The target is a serine/threonine kinase, or possibly one domain of it: MTTLKRIGKGAFTTAYLNEATQRVTLHSCDPYKEAMAWGWFPESPLFPAVEYVELGVYEMDYMPATRGLKSALQPDQWDLYQSLRAAANEWRANMARNNWRHSDSFSLLHTALSESAAFGLFPEAVQTIKEAVDACANFGSDVGFEISPRNVRANSAGQLVLMDVFFSLNKLIEVRK

The starting design is a 63-residue minibinder: HYSPEMKELADELVELGQKIKAIQKIIKAAEEPDPELEAEVNALKQKHFKVYYELMDVADREA

Predicted starting complex, target first:
Amino acid sequence: MTTLKRIGKGAFTTAYLNEATQRVTLHSCDPYKEAMAWGWFPESPLFPAVEYVELGVYEMDYMPATRGLKSALQPDQWDLYQSLRAAANEWRANMARNNWRHSDSFSLLHTALSESAAFGLFPEAVQTIKEAVDACANFGSDVGFEISPRNVRANSAGQLVLMDVFFSLNKLIEVRK
Amino acid sequence: HYSPEMKELADELVELGQKIKAIQKIIKAAEEPDPELEAEVNALKQKHFKVYYELMDVADREA
Repeated sequence: MTTLKRIGKGAFTTAYLNEATQRVTLHSCDPYKEAMAWGWFPESPLFPAVEYVELGVYEMDYMPATRGLKSALQPDQWDLYQSLRAAANEWRANMARNNWRHSDSFSLLHTALSESAAFGLFPEAVQTIKEAVDACANFGSDVGFEISPRNVRANSAGQLVLMDVFFSLNKLIEVRK
Repeated sequence: HYSPEMKELADELVELGQKIKAIQKIIKAAEEPDPELEAEVNALKQKHFKVYYELMDVADREA
């Protein structure tokens, strides 16, 4: 009988590690986990593989927190991370200018990504992220975007992996009540 | 222990997800765009969205 260890809890998701298999079970109310599990996101090393187990329960490979993200990433992947973080900050600024109206989020996020330095420097990566935003928007136009050290990882090749960077603004308010 | 309503919705959700995934693989492998397959996957995604939130609503009411 395999023993699962709770290794994390966020606003949407509780994660349990099977130490023997190095697999993580996610209990999540995040609709974007459903989108990932059913293959709605583009295939890319930018996104972890997420497998469907049952409603609200998903499975993926364990990716431990990255110590020293700058040194763990290849130099171009660090530049990508920083430019995506700038784009996320611009999305947040656009939302604030629009009084945080959740129905605007999808279009303002697309604008932030399309006008970002990231798009000029990493056009394929940004196009991939825009396709993931479109997949999330199948659940509503309130998709948000956050880039920080806690929601990204460096894989063993020094490539950036976006673990949990999309969120539903309406769902976030709901779970925080 | 799913109610009959929840079980029917959950089974439909799994079926829709599997079908969407399968068609998306075909679309990706195709040398040319196939508008009929793209329309089919979009219709399936809309149905999946409706079933997903209906199941969540039923689960909340029965909790």

The site centers on target W38 and W40, with target E34, Y52, L55, N138 and F139 also taking part. Binder helix 1 runs past both tryptophans toward target E43, while helix 2 reaches from target W40 to F139 and L55. Both chains have a Y52 and an L55.

All structures here are computed, and every change in binding is a prediction rather than a measurement. Each mutant carries substitutions in the binder and is compared with the incumbent, the best design so far, from which it is made.

## V14W and Y52V

What happens when helix 1 takes V14W and helix 2 takes Y52V?

Prediction: The mutant ranks worse than the starting design. Binder V14 originally rests against target Y52, and binder Y52 against target P31, E34, L55 and F139. Valine probably cannot cover that broad patch, though the mutant cannot be placed reliably and the tryptophan may contribute.

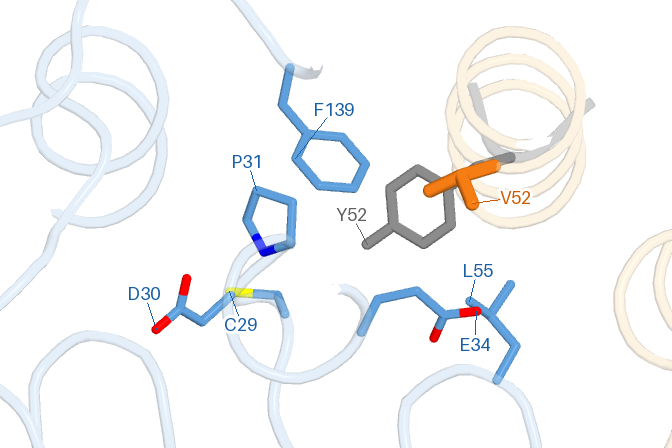
Y52V, with the old side chain gray, the new one orange, and target residues including P31, E34, L55 and F139 blue. Only one of the repeated predictions is pictured each time, with dashes for its possible hydrogen bonds; some don't hold up in repeat predictions, and the text doesn't count them.

## K21I and H48I

How does an isoleucine in each helix, K21I with H48I, fare?

Prediction: It scores below the incumbent, with an uncertain binding position. In the incumbent, K21 lies against target W38, while H48 meets target W40 and hydrogen-bonds to target E34. An isoleucine side chain cannot make that bond, which may explain part of the loss.

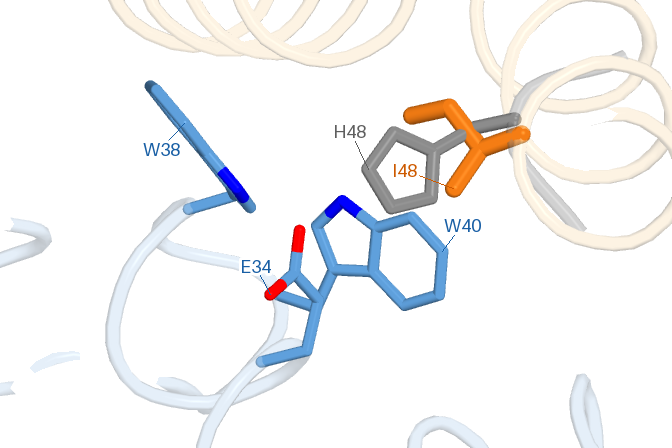
H48I laid onto the earlier design's pose, near target E34, W38 and W40.

## Y2D and V14K

What comes of adding charges, Y2D in the opening loop and V14K in helix 1?

Prediction: The ranking is about level, and the incumbent stays. Binder D2 loses the tyrosine's faint contact with target E54 and L55, while the longer K14 reaches target W38 as well as Y52. Elsewhere, binder H48 trades its hydrogen bond to target E34 for contact with target F139, and binder L13 replaces M56 against target L55. Gains and losses may cancel.

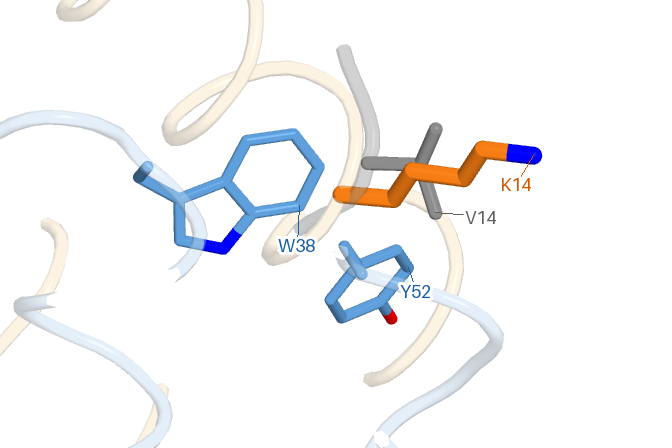
V14K beside target W38 and Y52.

## H48T and Y53L

What if helix 2 carries the smaller side chains of H48T and Y53L?

Prediction: By the model, this mutant is less likely to bind. Its new contacts are unresolved. Threonine may be too short to reach target E34 as binder H48 does, and leucine removes the ring that binder Y53 sets against target F139.

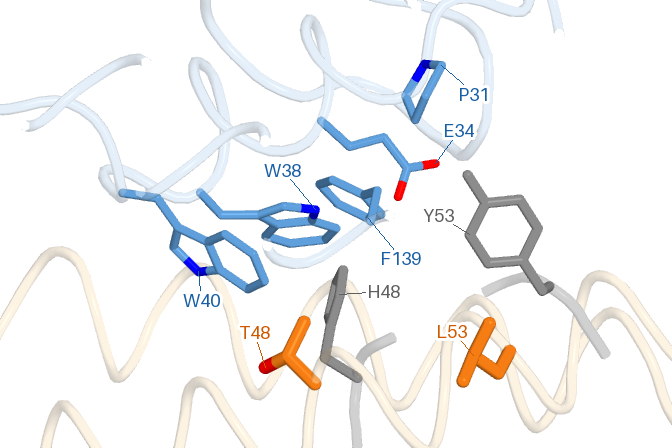
H48T and Y53L among target residues including E34, W40 and F139.

## Y52L and Y53W

How do the neighboring helix 2 substitutions Y52L and Y53W compare with the two tyrosines?

Prediction: They are predicted to impair binding, and no dependable arrangement emerges. Both binder tyrosines contact target F139. A larger ring at 53 apparently does not make up for losing the ring at 52, or brings a cost of its own.

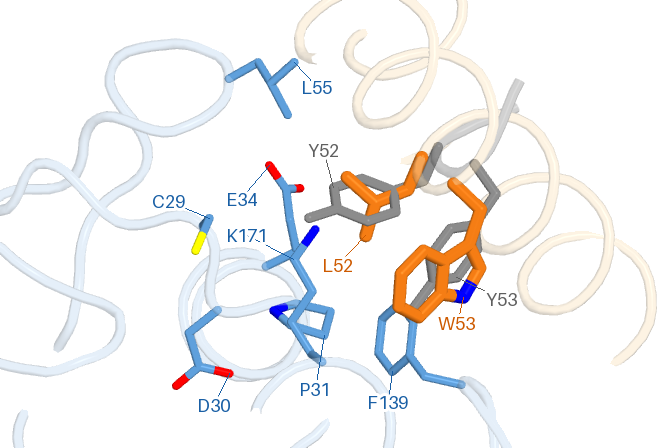
Y52L and Y53W with target residues including P31, E34, L55 and F139.

## V14Y and K45P

What follows from V14Y in helix 1 and K45P in helix 2?

Prediction: The pair ranks worse, leaving the binder's placement in doubt. The original V14 touches target Y52, and binder K45 lies along target W40. Proline lacks both lysine's reach and a backbone hydrogen-bond donor, so it may disturb the helix as well as the contact.

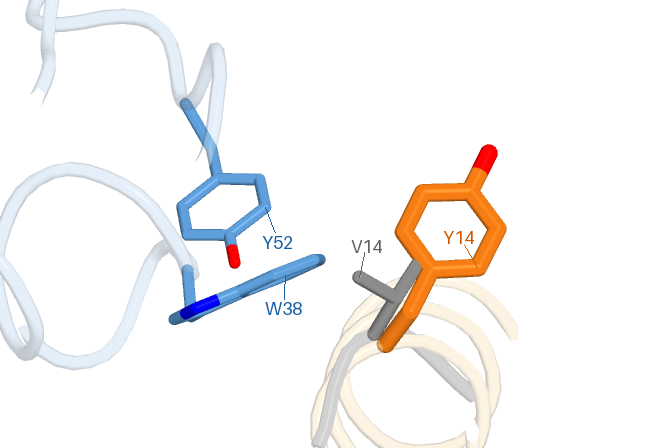
V14Y next to target W38 and Y52.

## G17Y and K21I

Where does a helix 1 mutant with G17Y and K21I rank?

Prediction: It scores below the incumbent. Binder G17 only grazes target W38, which binder K21 also contacts. Tyrosine could crowd that tryptophan, and branched isoleucine may follow its surface less well than flexible lysine, but no trustworthy structure confirms either idea.

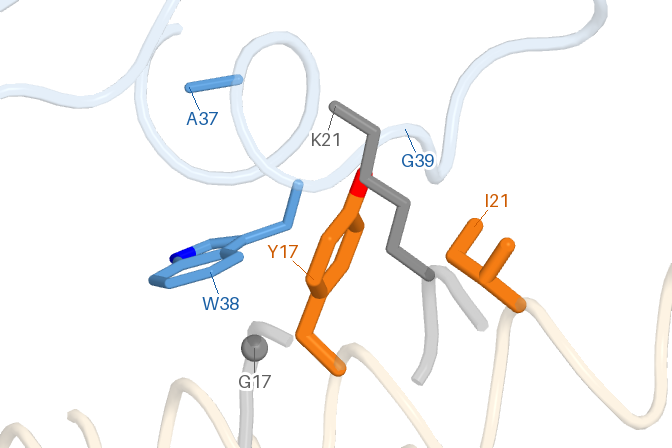
G17Y and K21I alongside target A37, W38 and G39.

## V14F and K45L

What is the effect of V14F in helix 1 with K45L in helix 2?

Prediction: The substitutions are predicted to destabilize the complex. Whether the original contacts with target Y52 and W40 survive is unclear. Every aromatic tried at binder position 14 belongs to a lower-ranked mutant, which suggests limited room for a ring, although each comes with a second substitution.

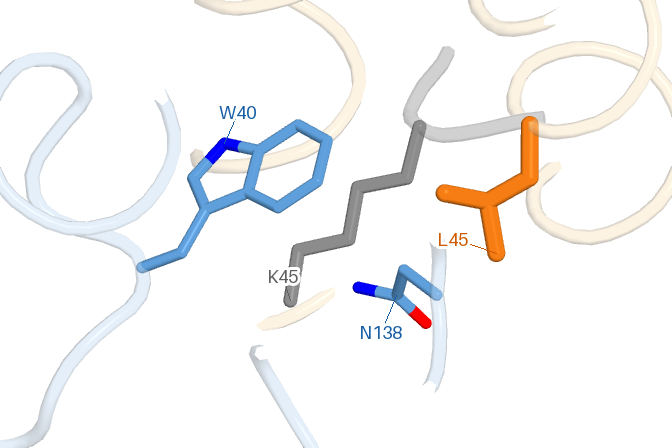
K45L near target W40 and N138.

## K45Y and H48L

How does the design respond to K45Y and H48L, a turn apart on helix 2?

Prediction: It ranks worse, without a settled position on the target. Both original residues contact target W40, and leucine cannot replace the histidine's hydrogen bond to target E34. Hydrophobic character alone seems insufficient for this partly polar surface.

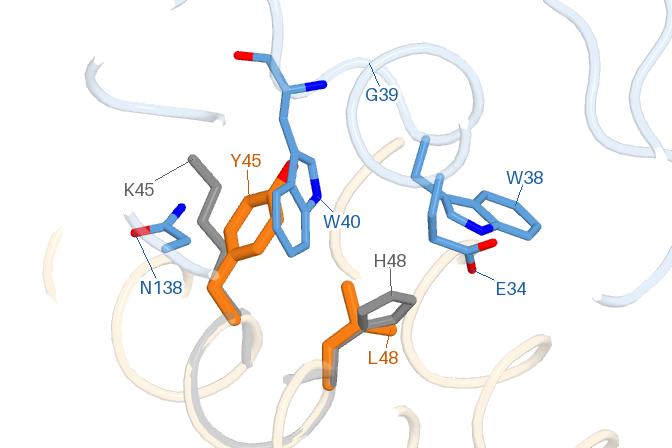
K45Y and H48L superimposed on the earlier design's pose, with target E34, W38, G39, W40 and N138.

## Y2R and K21M

What do Y2R in the loop and K21M in helix 1 change?

Prediction: The mutant scores about the same and is not carried forward. Binder Y2 has only glancing contact with target E54 and L55, and methionine might mimic the lysine's unbranched chain against target W38. The modelled placement is unreliable, however, so contacts cannot explain the tie.

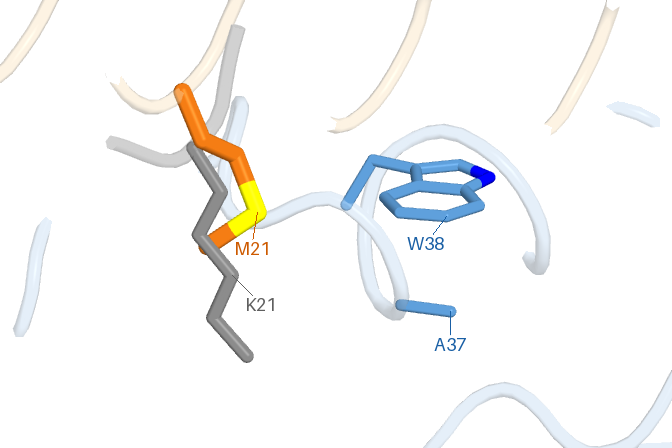
K21M beside target A37 and W38.

## G17I and L55Y

What if both helices gain bulk, through G17I and L55Y?

Prediction: The model makes this mutant less likely to bind. Binder G17 sits at the edge of target W38, and binder L55 meets target L55. Larger side chains might hold the helices away from the surface, though the new geometry is too uncertain to tell.

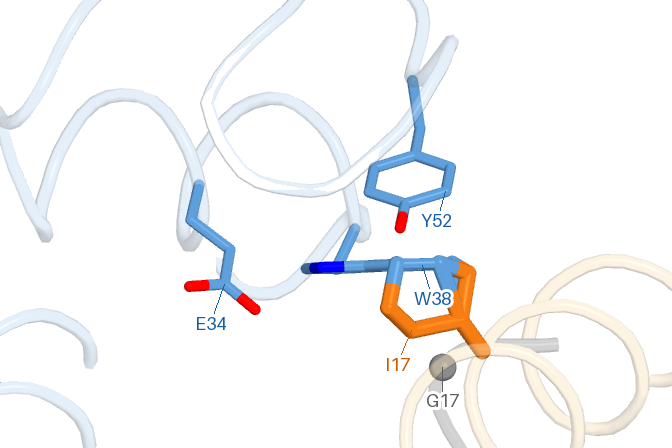
G17I with target E34, W38 and Y52.

## Q24L and K28R

How do Q24L and K28R, late in helix 1, affect the ranking?

Prediction: The mutant ranks far better and becomes the incumbent. Binder K28 forms a salt bridge with target E43; R28 instead rests against that glutamate and hydrogen-bonds to the backbone of target G39 and F41. Arginine's branched tip offers several donors, which plausibly suits the carbonyls of this loop.

Binder L24 only brushes target W38, G39 and W40, where Q24 has firmer contact with that last residue. Binder L13 gains target Y52, binder H48 gains target F139, and binder F49 loses target N138. The backbone bonds are an attractive explanation, but neither substitution is tested alone.

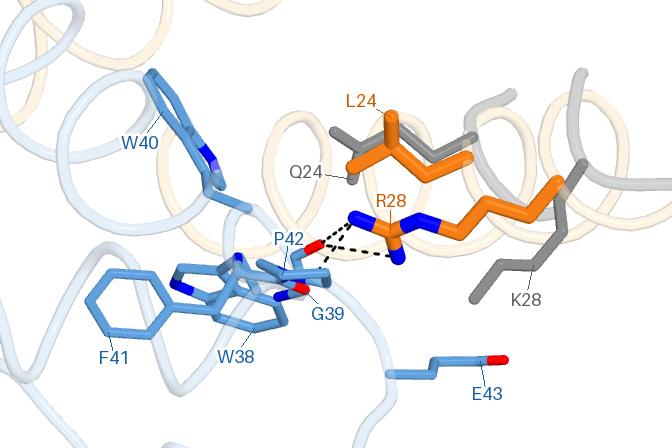
K28R and Q24L along the target stretch from W38 to E43.

## R28K and Y52V

What happens when R28K restores the helix 1 lysine and Y52V alters helix 2?

Prediction: The mutant scores far below the new incumbent and has no well-defined fit. It gives up both the arginine that bonds to target G39 and F41 and the ring that spans target P31, E34, L55 and F139. Weakening two separate anchors could account for so large a drop.

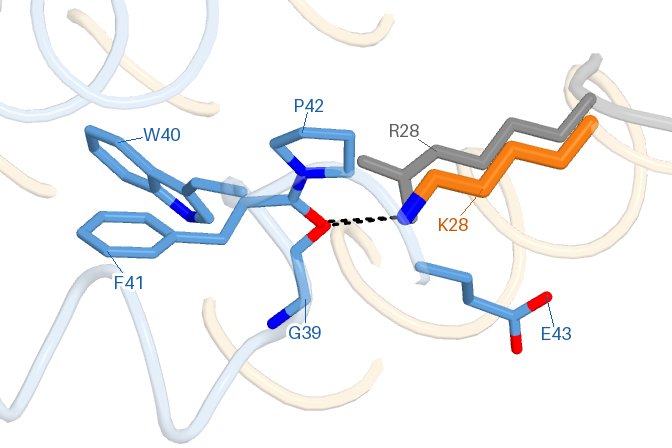
R28K at the target loop from G39 to E43.

## I26E and F49A

What results from I26E in helix 1 together with F49A in helix 2?

Prediction: The pair is predicted to improve binding greatly, and both substitutions join the incumbent. Binder position 26 has no lasting target contact before or after, and A49 still touches target F139. Binder L24 now settles against target W40, while binder K45 contacts target N138 and binder Q46 hydrogen-bonds to it. The recently gained contacts of binder L13 and H48 disappear.

Alanine may let helix 2 seat more closely beside target N138. Glutamate could also help by making the binder's surface more polar, so the credit cannot be divided.

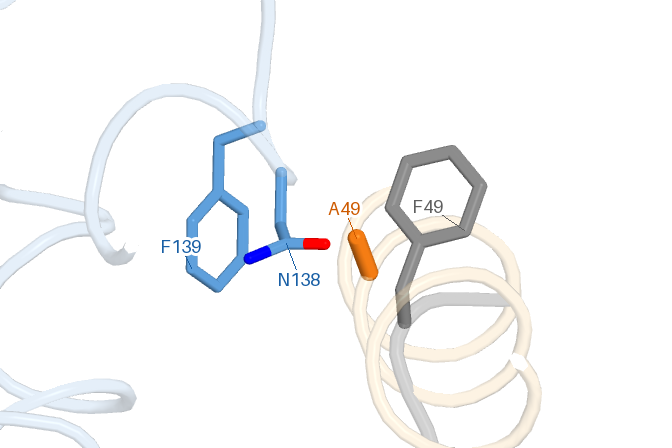
F49A facing target N138 and F139.

## G17S and Y52V

How does this incumbent take G17S in helix 1 with Y52V in helix 2?

Prediction: The mutant ranks far worse. Binder S17 meets target W38 more fully than glycine does, but V52 keeps only a trace of contact with target F139 and loses target P31, E34 and L55. Binder H48 gains target F139 while leaving target E34, hydrogen bond included, and binder M56 leaves target L55. The tyrosine seems to support its neighbors' contacts too, though serine may share the blame.

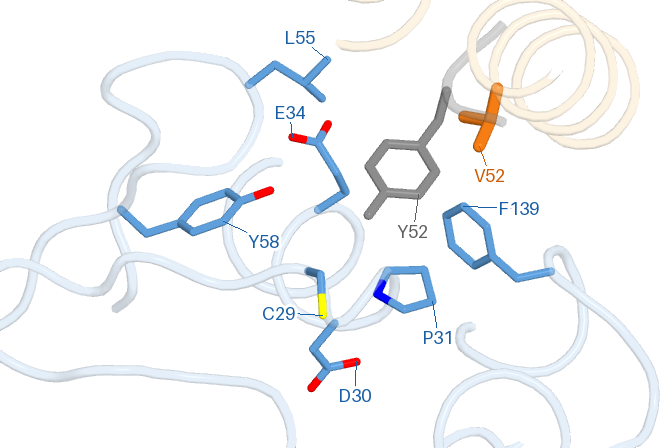
Y52V amid target residues including P31, E34, L55 and F139.

## Y2N and Y52L

What about replacing a loop tyrosine and a helix 2 tyrosine, with Y2N and Y52L?

Prediction: This mutant scores below the incumbent. Binder N2 loses the light touch on target E54 and L55. Binder L52 retains target P31, E34 and F139, but neither it nor binder M56 holds target L55. Leucine covers more of the patch than valine, which may explain the smaller drop.

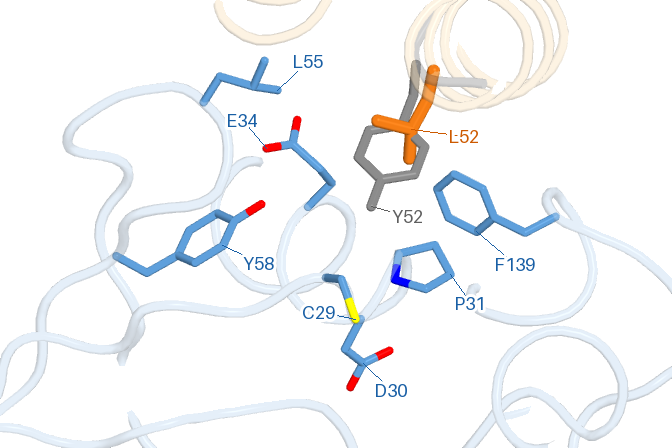
Y52L amid target residues including P31, E34, L55 and F139.

## I20K and K45R

Where do I20K in helix 1 and K45R in helix 2 leave the design?

Prediction: It is far less likely to bind, by the model, and its orientation is undetermined. Binder I20 and K45 both contact target W40. Replacing a hydrophobic neighbor of that ring with a charge may be costly, and arginine may fit differently from lysine despite their shared charge.

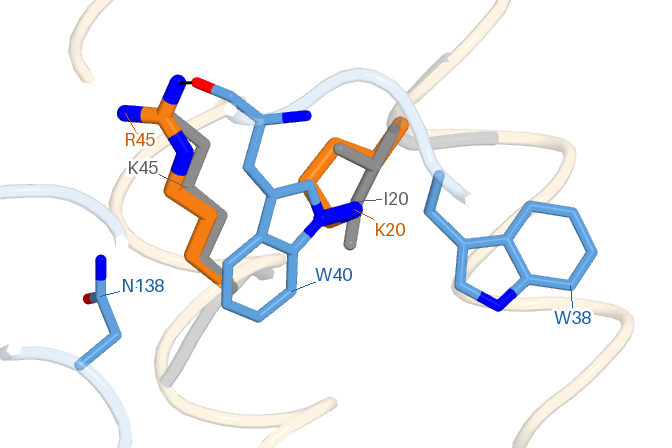
K45R and I20K around target W38, W40 and N138.

## L24Q and K45S

What if L24Q returns glutamine to helix 1 while K45S shortens a helix 2 side chain?

Prediction: Together they are predicted to destabilize the complex greatly. Binder Q24 merely skims target G39 and W40, whereas leucine sits against the tryptophan. Binder S45 keeps target W40 but loses target N138, and binder Q46 loses its hydrogen bond there. Looser contact at both spots probably contributes.

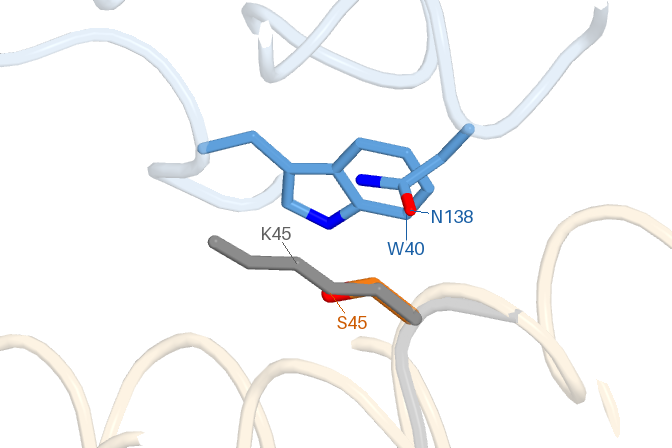
K45S beside target W40 and N138.

## What does this target want from a binder?

The best design carries Q24L, I26E, K28R and F49A, and ranks far better than the start, with a confidently predicted interface: HYSPEMKELADELVELGQKIKAILKEIRAAEEPDPELEAEVNALKQKHAKVYYELMDVADREA

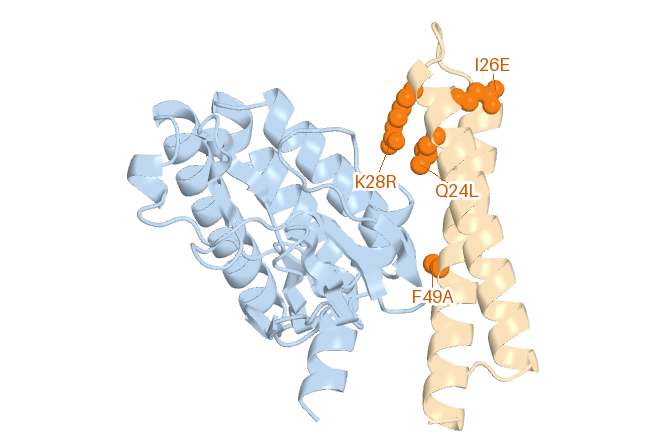
The whole final complex, with the target pale blue, the binder pale orange, and side chains that differ from the start as orange spheres.

The predictions favor surrounding target W40 with hydrophobic binder I20 and L24, the long chain of K45 and the ring of H48. They also favor well-placed hydrogen-bonding groups: binder R28 for the backbone of target G39 and F41, binder H48 for target E34, and binder Q46 for target N138.

Further along helix 2, the preferred combination is a small residue at binder 49 and tyrosine at binder 52, spanning target P31, E34, L55 and F139. Binder Y53 contacts target F139 and bonds to its backbone, while binder L55 and M56 cover target L55. On helix 1, V14 and Q18 meet target Y52 and W38, respectively. Binder D60 lies near target E174, a possible repulsion that remains untested.

The predictions disfavor aliphatic replacements at binder 52, losing histidine at 48, aromatics at 14, bulk at 17, charge at 20 and replacing lysine at 45. Since every mutant changes two residues, these preferences are inferences from pairs, best supported where repeated outcomes and modelled contacts agree, as they do for binder Y52.